The target is a monooxygenase from Mycobacteriales.

Target sequence: MAIIGSYERHPDLGCEAVVFLDEESDACVQLQRDLPGGPRAAEYCLTTGASAPVYDAVTQWRRVDDRFEFALVPRAARLFGDEVISFDVIAGDDVTVDELAEHVERLLR

Starting binder: QDALDKILDRLRKYEENGYRIVEEKRETIVYNGEEVEVLVVKEEELDEDGNVLESYYKIYIPKKGSGSYIAIAKNIDYDFSQ

Predicted complex (target, then binder):
Amino acid sequence: MAIIGSYERHPDLGCEAVVFLDEESDACVQLQRDLPGGPRAAEYCLTTGASAPVYDAVTQWRRVDDRFEFALVPRAARLFGDEVISFDVIAGDDVTVDELAEHVERLLR
Amino acid sequence: QDALDKILDRLRKYEENGYRIVEEKRETIVYNGEEVEVLVVKEEELDEDGNVLESYYKIYIPKKGSGSYIAIAKNIDYDFSQ
Repeated sequence: MAIIGSYERHPDLGCEAVVFLDEESDACVQLQRDLPGGPRAAEYCLTTGASAPVYDAVTQWRRVDDRFEFALVPRAARLFGDEVISFDVIAGDDVTVDELAEHVERLLR
Repeated sequence: QDALDKILDRLRKYEENGYRIVEEKRETIVYNGEEVEVLVVKEEELDEDGNVLESYYKIYIPKKGSGSYIAIAKNIDYDFSQ
């Protein structure tokens, strides 16, 4: 299943995100962090379009070619229905897959 | 049914599976240089017994030209006047 990956910066909302979106369904998954200086900038969260955010939700991740895989902490696995989520990513118009991977690595630190 | 009504319907469909809606309202924000109507929702994260773990805001922003949206999480003390 191909998923559109993008990087979004929201200075008016004080945050940035890597977004994985299936435009054929309402399904979305986002890795989000407050921009530097924000009240929760020391941690990231994983959220969806219909769930509570789970902070520091990823224990390990990897990329092989265009496939991104994220291993989840137990709370996130329970909420999202899988211990590992994965996406075959198509990069949006303003980013490459390599650049998305760099953003993921940076946000997960 | 407009995009924000569809988002709210989805939120109510999944309510009580880890979160609860406390209040919701429509707001106009500046998003990428344009005024956009969004749904701002105060939510409570729930444990498996239904106890409140944390309150937070979610801002749901419809994506133009599609039926999709993004969801931005903010701490409960977020100052929307920024």

Every structure and every effect on binding described here is computed, and none has been measured.

How does binding shift, if at all, with G18Y+E45W+Y69N+A71N in the starting binder? It is predicted to shift sharply downward, so the start remains the incumbent, the best design so far. On strand 2, W45 lies against the target's A52, R75 and L79 but cannot form E45's salt bridge to R75. On strand 4, N69 gives up the tyrosine's hold on target G49, and position 71 loses its backbone hydrogen bond to target Q30. Y18 finds no lasting partner. The whole binder moves, and no single mutation can be blamed.

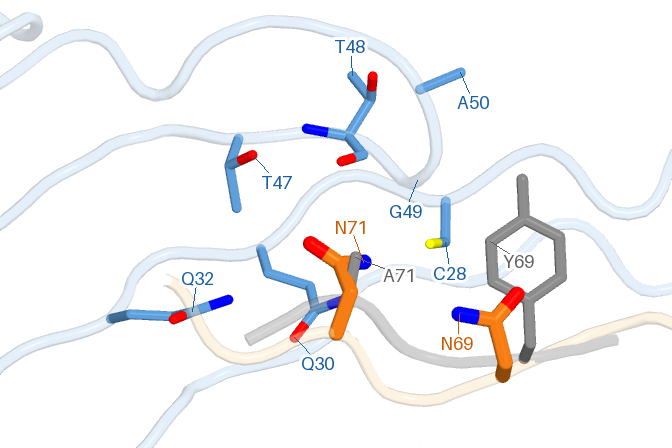
A71N and Y69N near target Q30, Q32 and G49, with old side chains in gray, new ones in orange and target residues in blue. The close-ups each come from a single predicted structure, whose polar contacts are dashed; the text counts only contacts that most of the models share.

Does Y31F+E45L+E48D+Y56H weaken the interaction with the target? Yes, it is predicted to weaken it severely. No reliable pose emerges, so only the old contacts offer clues. F31 lacks the hydroxyl that reached target E8, L45 has no charge for target R75, and D48 has a shorter reach toward target R78. H56 offers a smaller, more polar ring to the target's A52 and P53.

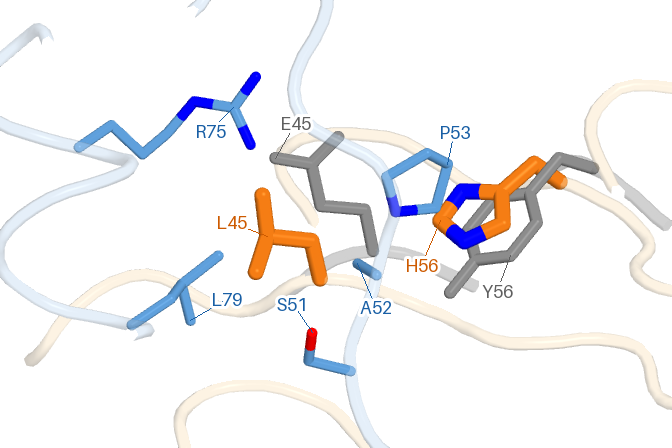
Y56H and E45L beside target A52, P53 and R75.

Relative to the incumbent, is R10M+E45D+I61L+I72Q a tighter or a looser binder? Much looser, by prediction, and the model cannot place it with confidence. M10 removes the charge by which helix 1 paired with target D26, D45 shortens the acid facing target R75, and Q72 puts an amide where isoleucine met the target's L13 and C15. Any of these could matter, while I61 only grazed the target.

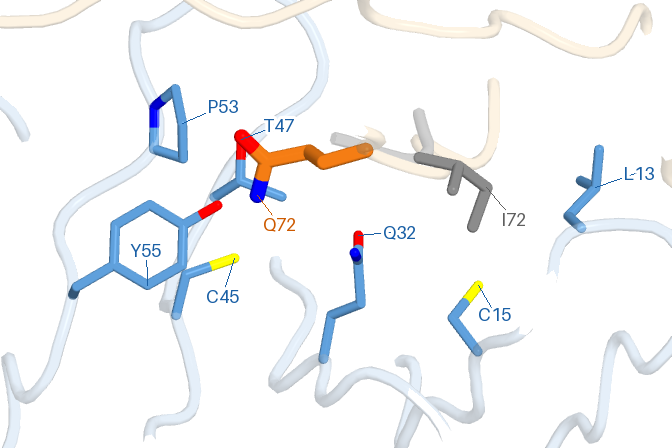
I72Q, overlaid on the incumbent's pose, near target L13, C15 and Q32.

Does R10Y+Y14V+Y69S+I72N still hold onto the target as well as before? No, its predicted hold is far weaker, with no dependable pose. Besides removing the charge facing target D26, this step shrinks two tyrosines, Y14 and Y69, that covered the target's loop at A50 and G49. Such small residues leave flat surface that probably suits a ring. N72 also makes a hydrophobic contact polar.

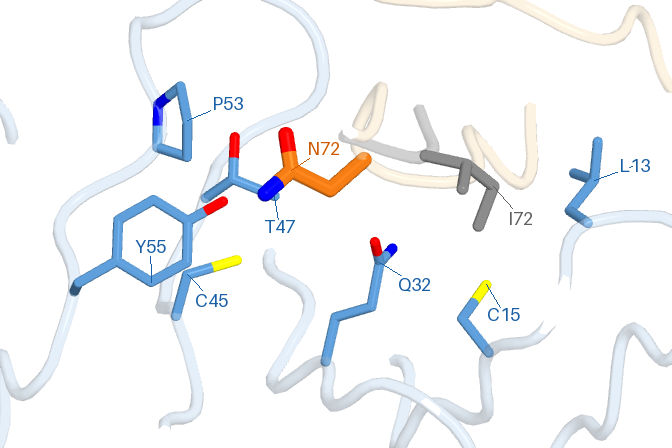
I72N among target L13, C15, Q32 and T47.

Is the effect of Y56L+Y69H on affinity enhancing, neutral or detrimental? Strongly detrimental, as computed. In the incumbent, Y56 on strand 3 rests on the target's A52 and P53, while Y69 both covers target G49 and hydrogen-bonds to its backbone. Replacing just these two leaves no trustworthy pose, suggesting that at least one needs tyrosine's broad ring or long reach.

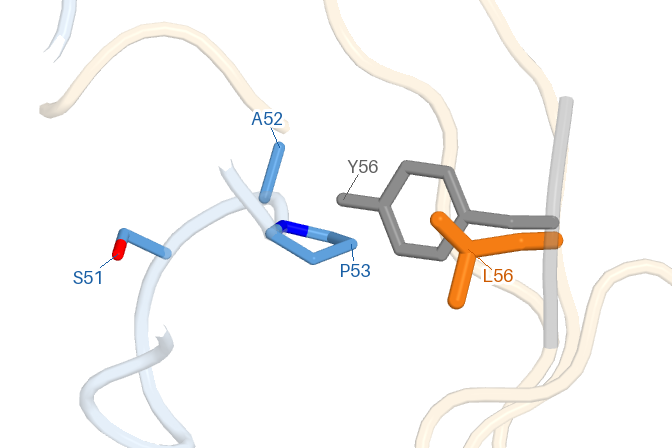
Y56L next to target S51, A52 and P53.

Does R10K+Y19H show enhanced affinity over the incumbent? No, predicted affinity is diminished. K10 preserves the salt bridge to target D26, but on strand 1, H19 only brushes target A50, where tyrosine lay against both A50 and S51. The binder's L11 also leaves that target alanine. Thinner coverage of the loop is a plausible cause, though the two mutations are not separated.

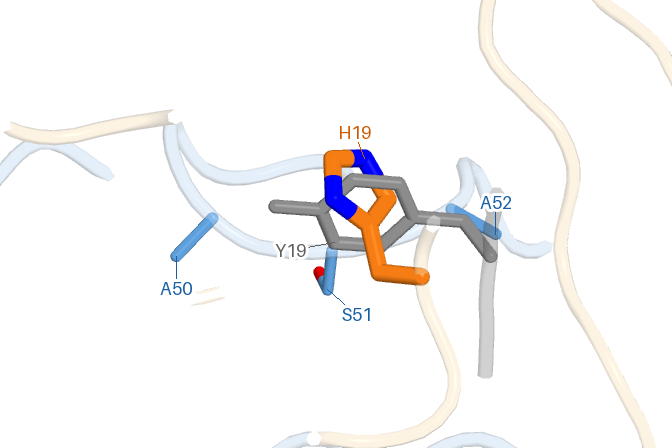
Y19H facing target A50, S51 and A52.

Which way does binding move with R10K+I72Q? Downward, in the prediction. This time K10 lies against target A50 and makes no bridge to D26. Q72 hydrogen-bonds to the target's T47 and, through its own backbone, to Q32, but abandons isoleucine's packing against L13 and C15. The binder's K58 meanwhile loses its bond to target T47, so the new polar contact may merely replace an old one.

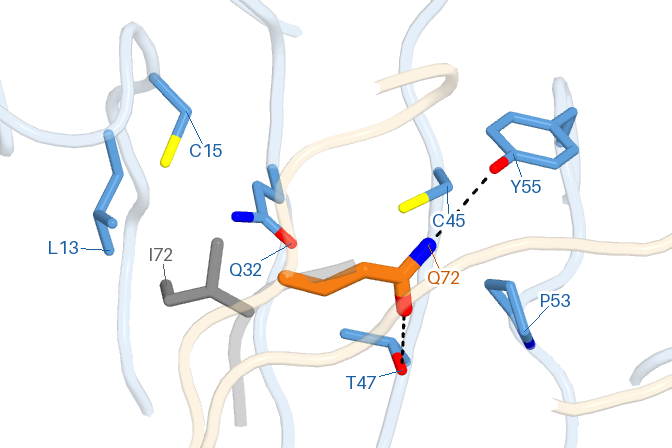
I72Q with target L13, C15, Q32 and T47.

Is the interaction weakened by E54D+Y60R+I70L+A73I? Yes, the modelled interaction is much weaker, and the pose shifts. D54, a carbon shorter than glutamate, loses the salt bridge to target R40, and R60 finds no stable partner. L70 touches the target as lightly as isoleucine did. I73 keeps alanine's backbone bond to target Q32 and its contact with P53, so the added bulk brings no new partner.

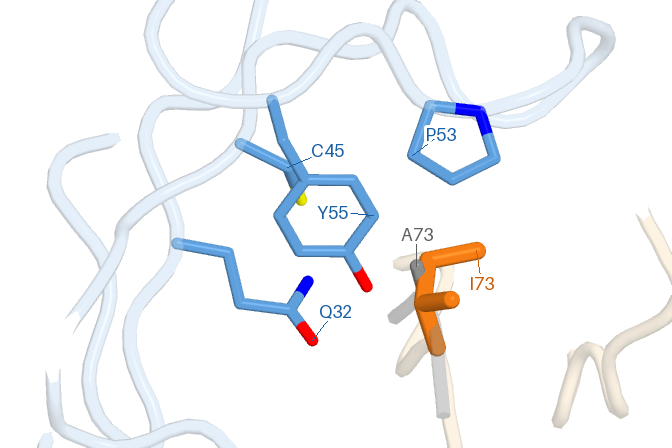
A73I near target Q32, C45, P53 and Y55.

Is R10Y+E54Y+K63R+Y69L tighter or looser than the incumbent? It is expected to be far looser. R63 preserves the salt bridge to target E8, but those to target D26 and R40 vanish: Y10 settles on the target's A50, and Y54 bonds to the backbone of its P53. L69 loses both the packing and the hydrogen bond at target G49. Like the asparagine, serine and histidine tried there, it belongs to a much poorer variant, which hints that the tyrosine matters.

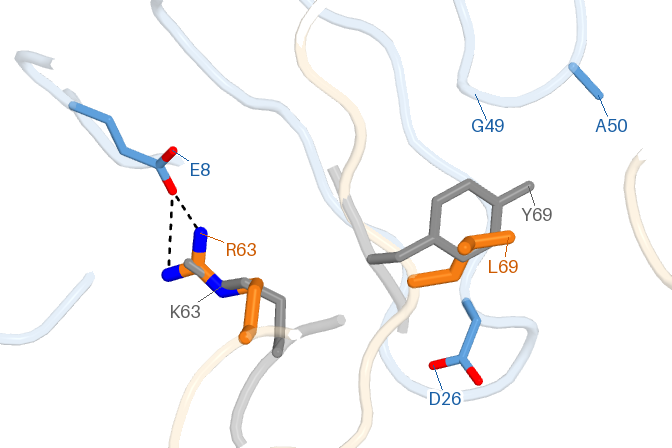
Y69L and K63R with target E8, D26, G49 and A50.

Does the binder hold on as well with D9E+Y60P? No, it is predicted to hold far less well, and no convincing pose is found. The old contacts do not explain this, since D9 in helix 1 had no regular partner and Y60 only skimmed target G49. Proline lacks a backbone NH and fits poorly within a sheet, so P60 may disrupt the binder's own strand 3.

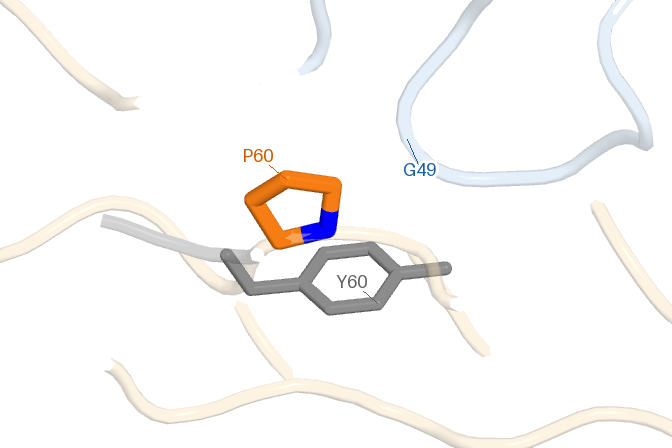
Y60P beside target G49.

How should E54Y+I70L be classed: enhancing, neutral or detrimental? Detrimental, according to the model. L70 now sits against the target's H10 and Q30, and Y54 hydrogen-bonds to its R75 and the backbone of P53. Despite these gains, the bridge to target R40 is gone, as in every variant so far that replaces E54. A full-length acid seems to suit this spot better than a shorter acid or a ring.

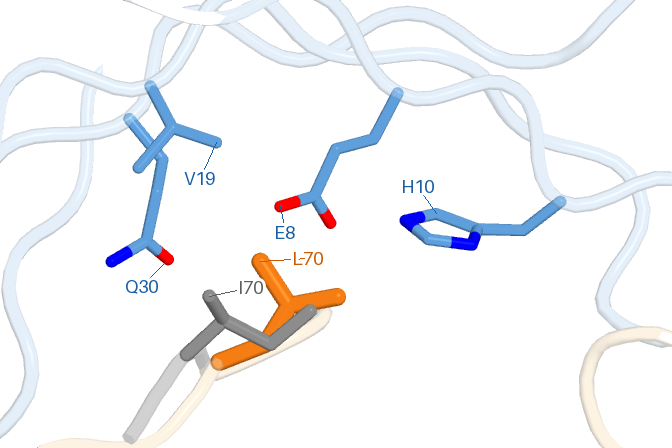
I70L among target E8, H10, V19 and Q30.

Is affinity enhanced by R10H+N75Y? No, the computed affinity falls. H10, shorter than arginine and mostly uncharged, drops the bridge to target D26 and only grazes G49 and A50. In the loop after strand 4, Y75 still leans on target R40 but lacks asparagine's hydrogen bond to it. Extra packing by the binder's I70 and I72 apparently fails to repay these polar losses.

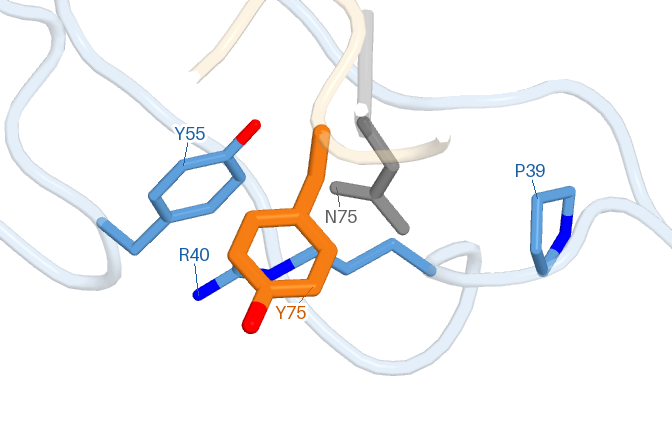
N75Y near target P39, R40 and Y55.

What shift in binding, if any, comes with R10Y+E43P+I59T+K74R? A steep downward one is predicted, without a credible pose. E43 and I59 hardly met the target, but proline in strand 2 and a more polar residue in strand 3 could unsettle the fold. K74 bonded to the backbone of target L13 and paired with D34, an arrangement that bulkier arginine may not reproduce. The charge facing target D26 also goes, leaving the cause open.

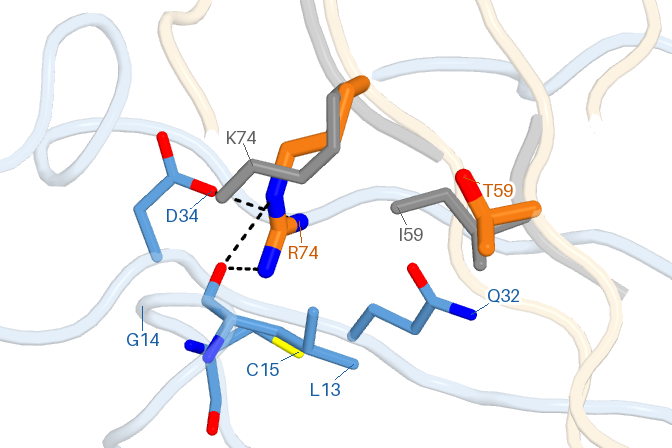
K74R and I59T near target L13, G14 and D34.

Does G18A+Y56Q weaken the interaction? Yes, and greatly so in the prediction. The loop residue A18 gains a contact with target L79, but Q56 only brushes the target's P53 and Y55, where tyrosine rested on A52 and P53. Histidine, leucine and glutamine at position 56 have all accompanied large losses, consistent with a need for a broad ring against the proline. Losing glycine's flexibility could also contribute.

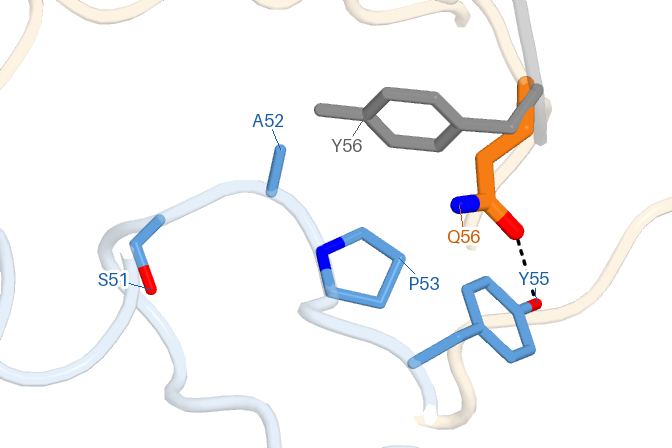
Y56Q alongside target A52, P53 and Y55.

Compared with the incumbent, does N17I+E45Q bind more tightly or more loosely? More loosely, the model predicts. Q45 stays against target A52 and hydrogen-bonds to R75, but a neutral amide cannot form a salt bridge. The binder's neighbouring L46 loses its backbone bond to that arginine too. I17 makes no lasting contact, where asparagine lightly touched target L79. The lost charge is a likely factor, though it is not tested alone.

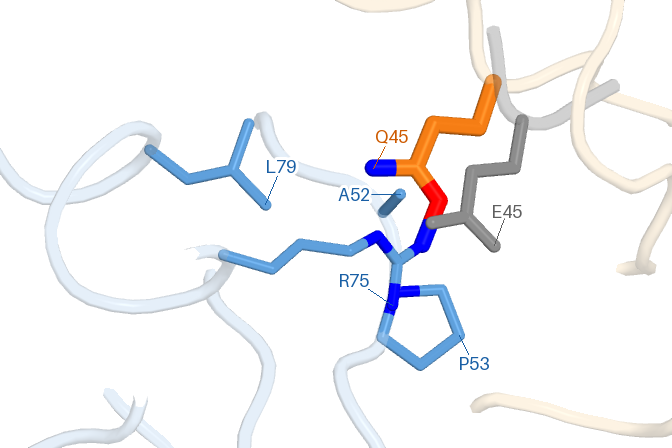
E45Q by target A52, R75 and L79.

Does G50D+S68K hold onto the target as well as before? Yes, and it is predicted to hold better, so it becomes the incumbent with both mutations carried forward. In the loop before strand 4, serine simply rested on target L21. The longer K68 lies along the target's E23 and S25 and hydrogen-bonds to their backbones, and its positive charge should suit that acidic loop. The binder's K63 picks up the contact with target L21, while some contacts with R75 and L13 lapse. Position 50 has no stable partner before or after, which makes K68 the likelier contributor without proving it.

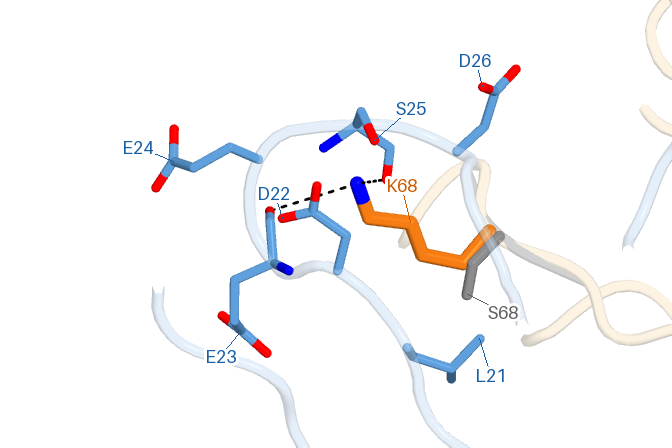
S68K along target L21, E23, S25 and D26.

Would V30T+Y31D+Y60F+A73V count as enhancing, neutral or detrimental? Enhancing, by prediction, and all four mutations pass into the new incumbent. V73 keeps the backbone bond to target Q32 and extends alanine's contact with P53 to C45 and T47, apparently filling spare room. The larger isoleucine gained no such contacts, albeit among different mutations. F60 still covers target G49, so the hydroxyl seems dispensable. On strand 1, T30 settles against target D12, and D31 trades tyrosine's bond to target E8 for one to H10. The binder's unchanged N17 now bonds to the target's backbone at A50, A52 and L79, although some packing on A50 and A52 is lost. The credit belongs to the set.

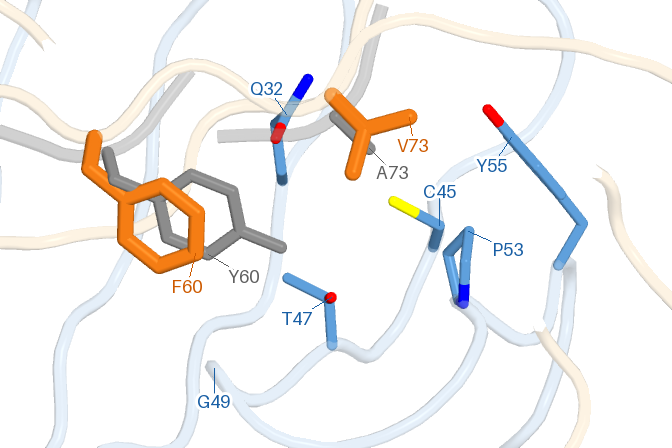
A73V and Y60F with target C45, T47, G49 and P53.

Does N17F+Y78F improve on the incumbent's affinity? No, predicted affinity declines, and neither mutation is kept. F78 gains packing against target L13, but F17 loses all of asparagine's hydrogen bonds and finds nothing in their place. The binder's E48 also loses its bridge to target R78. Neither isoleucine nor phenylalanine at position 17 engages the target, suggesting that the exposed backbone there prefers a small polar partner.

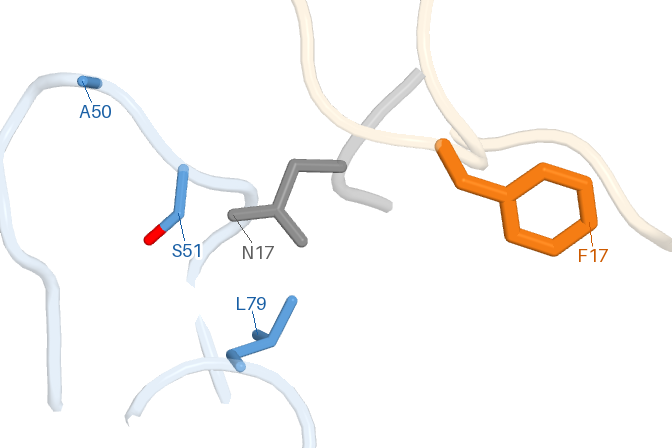
N17F near target A50, S51 and L79.

The best design overall is the starting binder with V30T+Y31D+G50D+Y60F+S68K+A73V. It is predicted to bind far better than the start, with a confidently modelled interface.

Final binder: QDALDKILDRLRKYEENGYRIVEEKRETITDNGEEVEVLVVKEEELDEDDNVLESYYKIFIPKKGSGKYIAIVKNIDYDFSQ

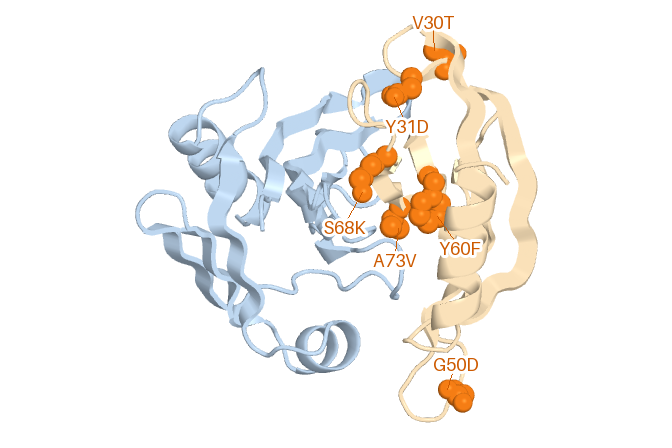
The whole final complex, with the target in pale blue, the binder in pale orange and side chains that differ from the start as orange spheres.

What, then, does this target want from a binder? The predictions favor a strand 4 anchored by backbone hydrogen bonds from binder positions 71 and 73 to target Q30 and Q32. Its side chains are best kept hydrophobic at I70, I72 and V73. They also favor aromatic rings at binder positions 14, 19, 56 and 60, covering the target's stretch from G49 to P53, and a small amide at position 17 for the backbone there. Y69 is worth retaining, although it is not among the final design's contacts.

Around this core, the predictions favor glutamates at binder positions 45, 48 and 54 for the target's R75, R78 and R40. Lysines at binder positions 63, 68 and 74 suit the target's E8, its loop around E23 and its D34, while K58 bonds to the backbone of target T48 and S51. The binder's R10 stays beside target D26, and its T30 and D31 meet target D12 and H10.

The predictions disfavor prolines within strands, shortening or neutralizing those glutamates, polar residues at position 72, smaller replacements for Y19, Y56 or Y69, and hydrophobic bulk at position 17. Because the mutations always came in groups, each of these preferences is an inference.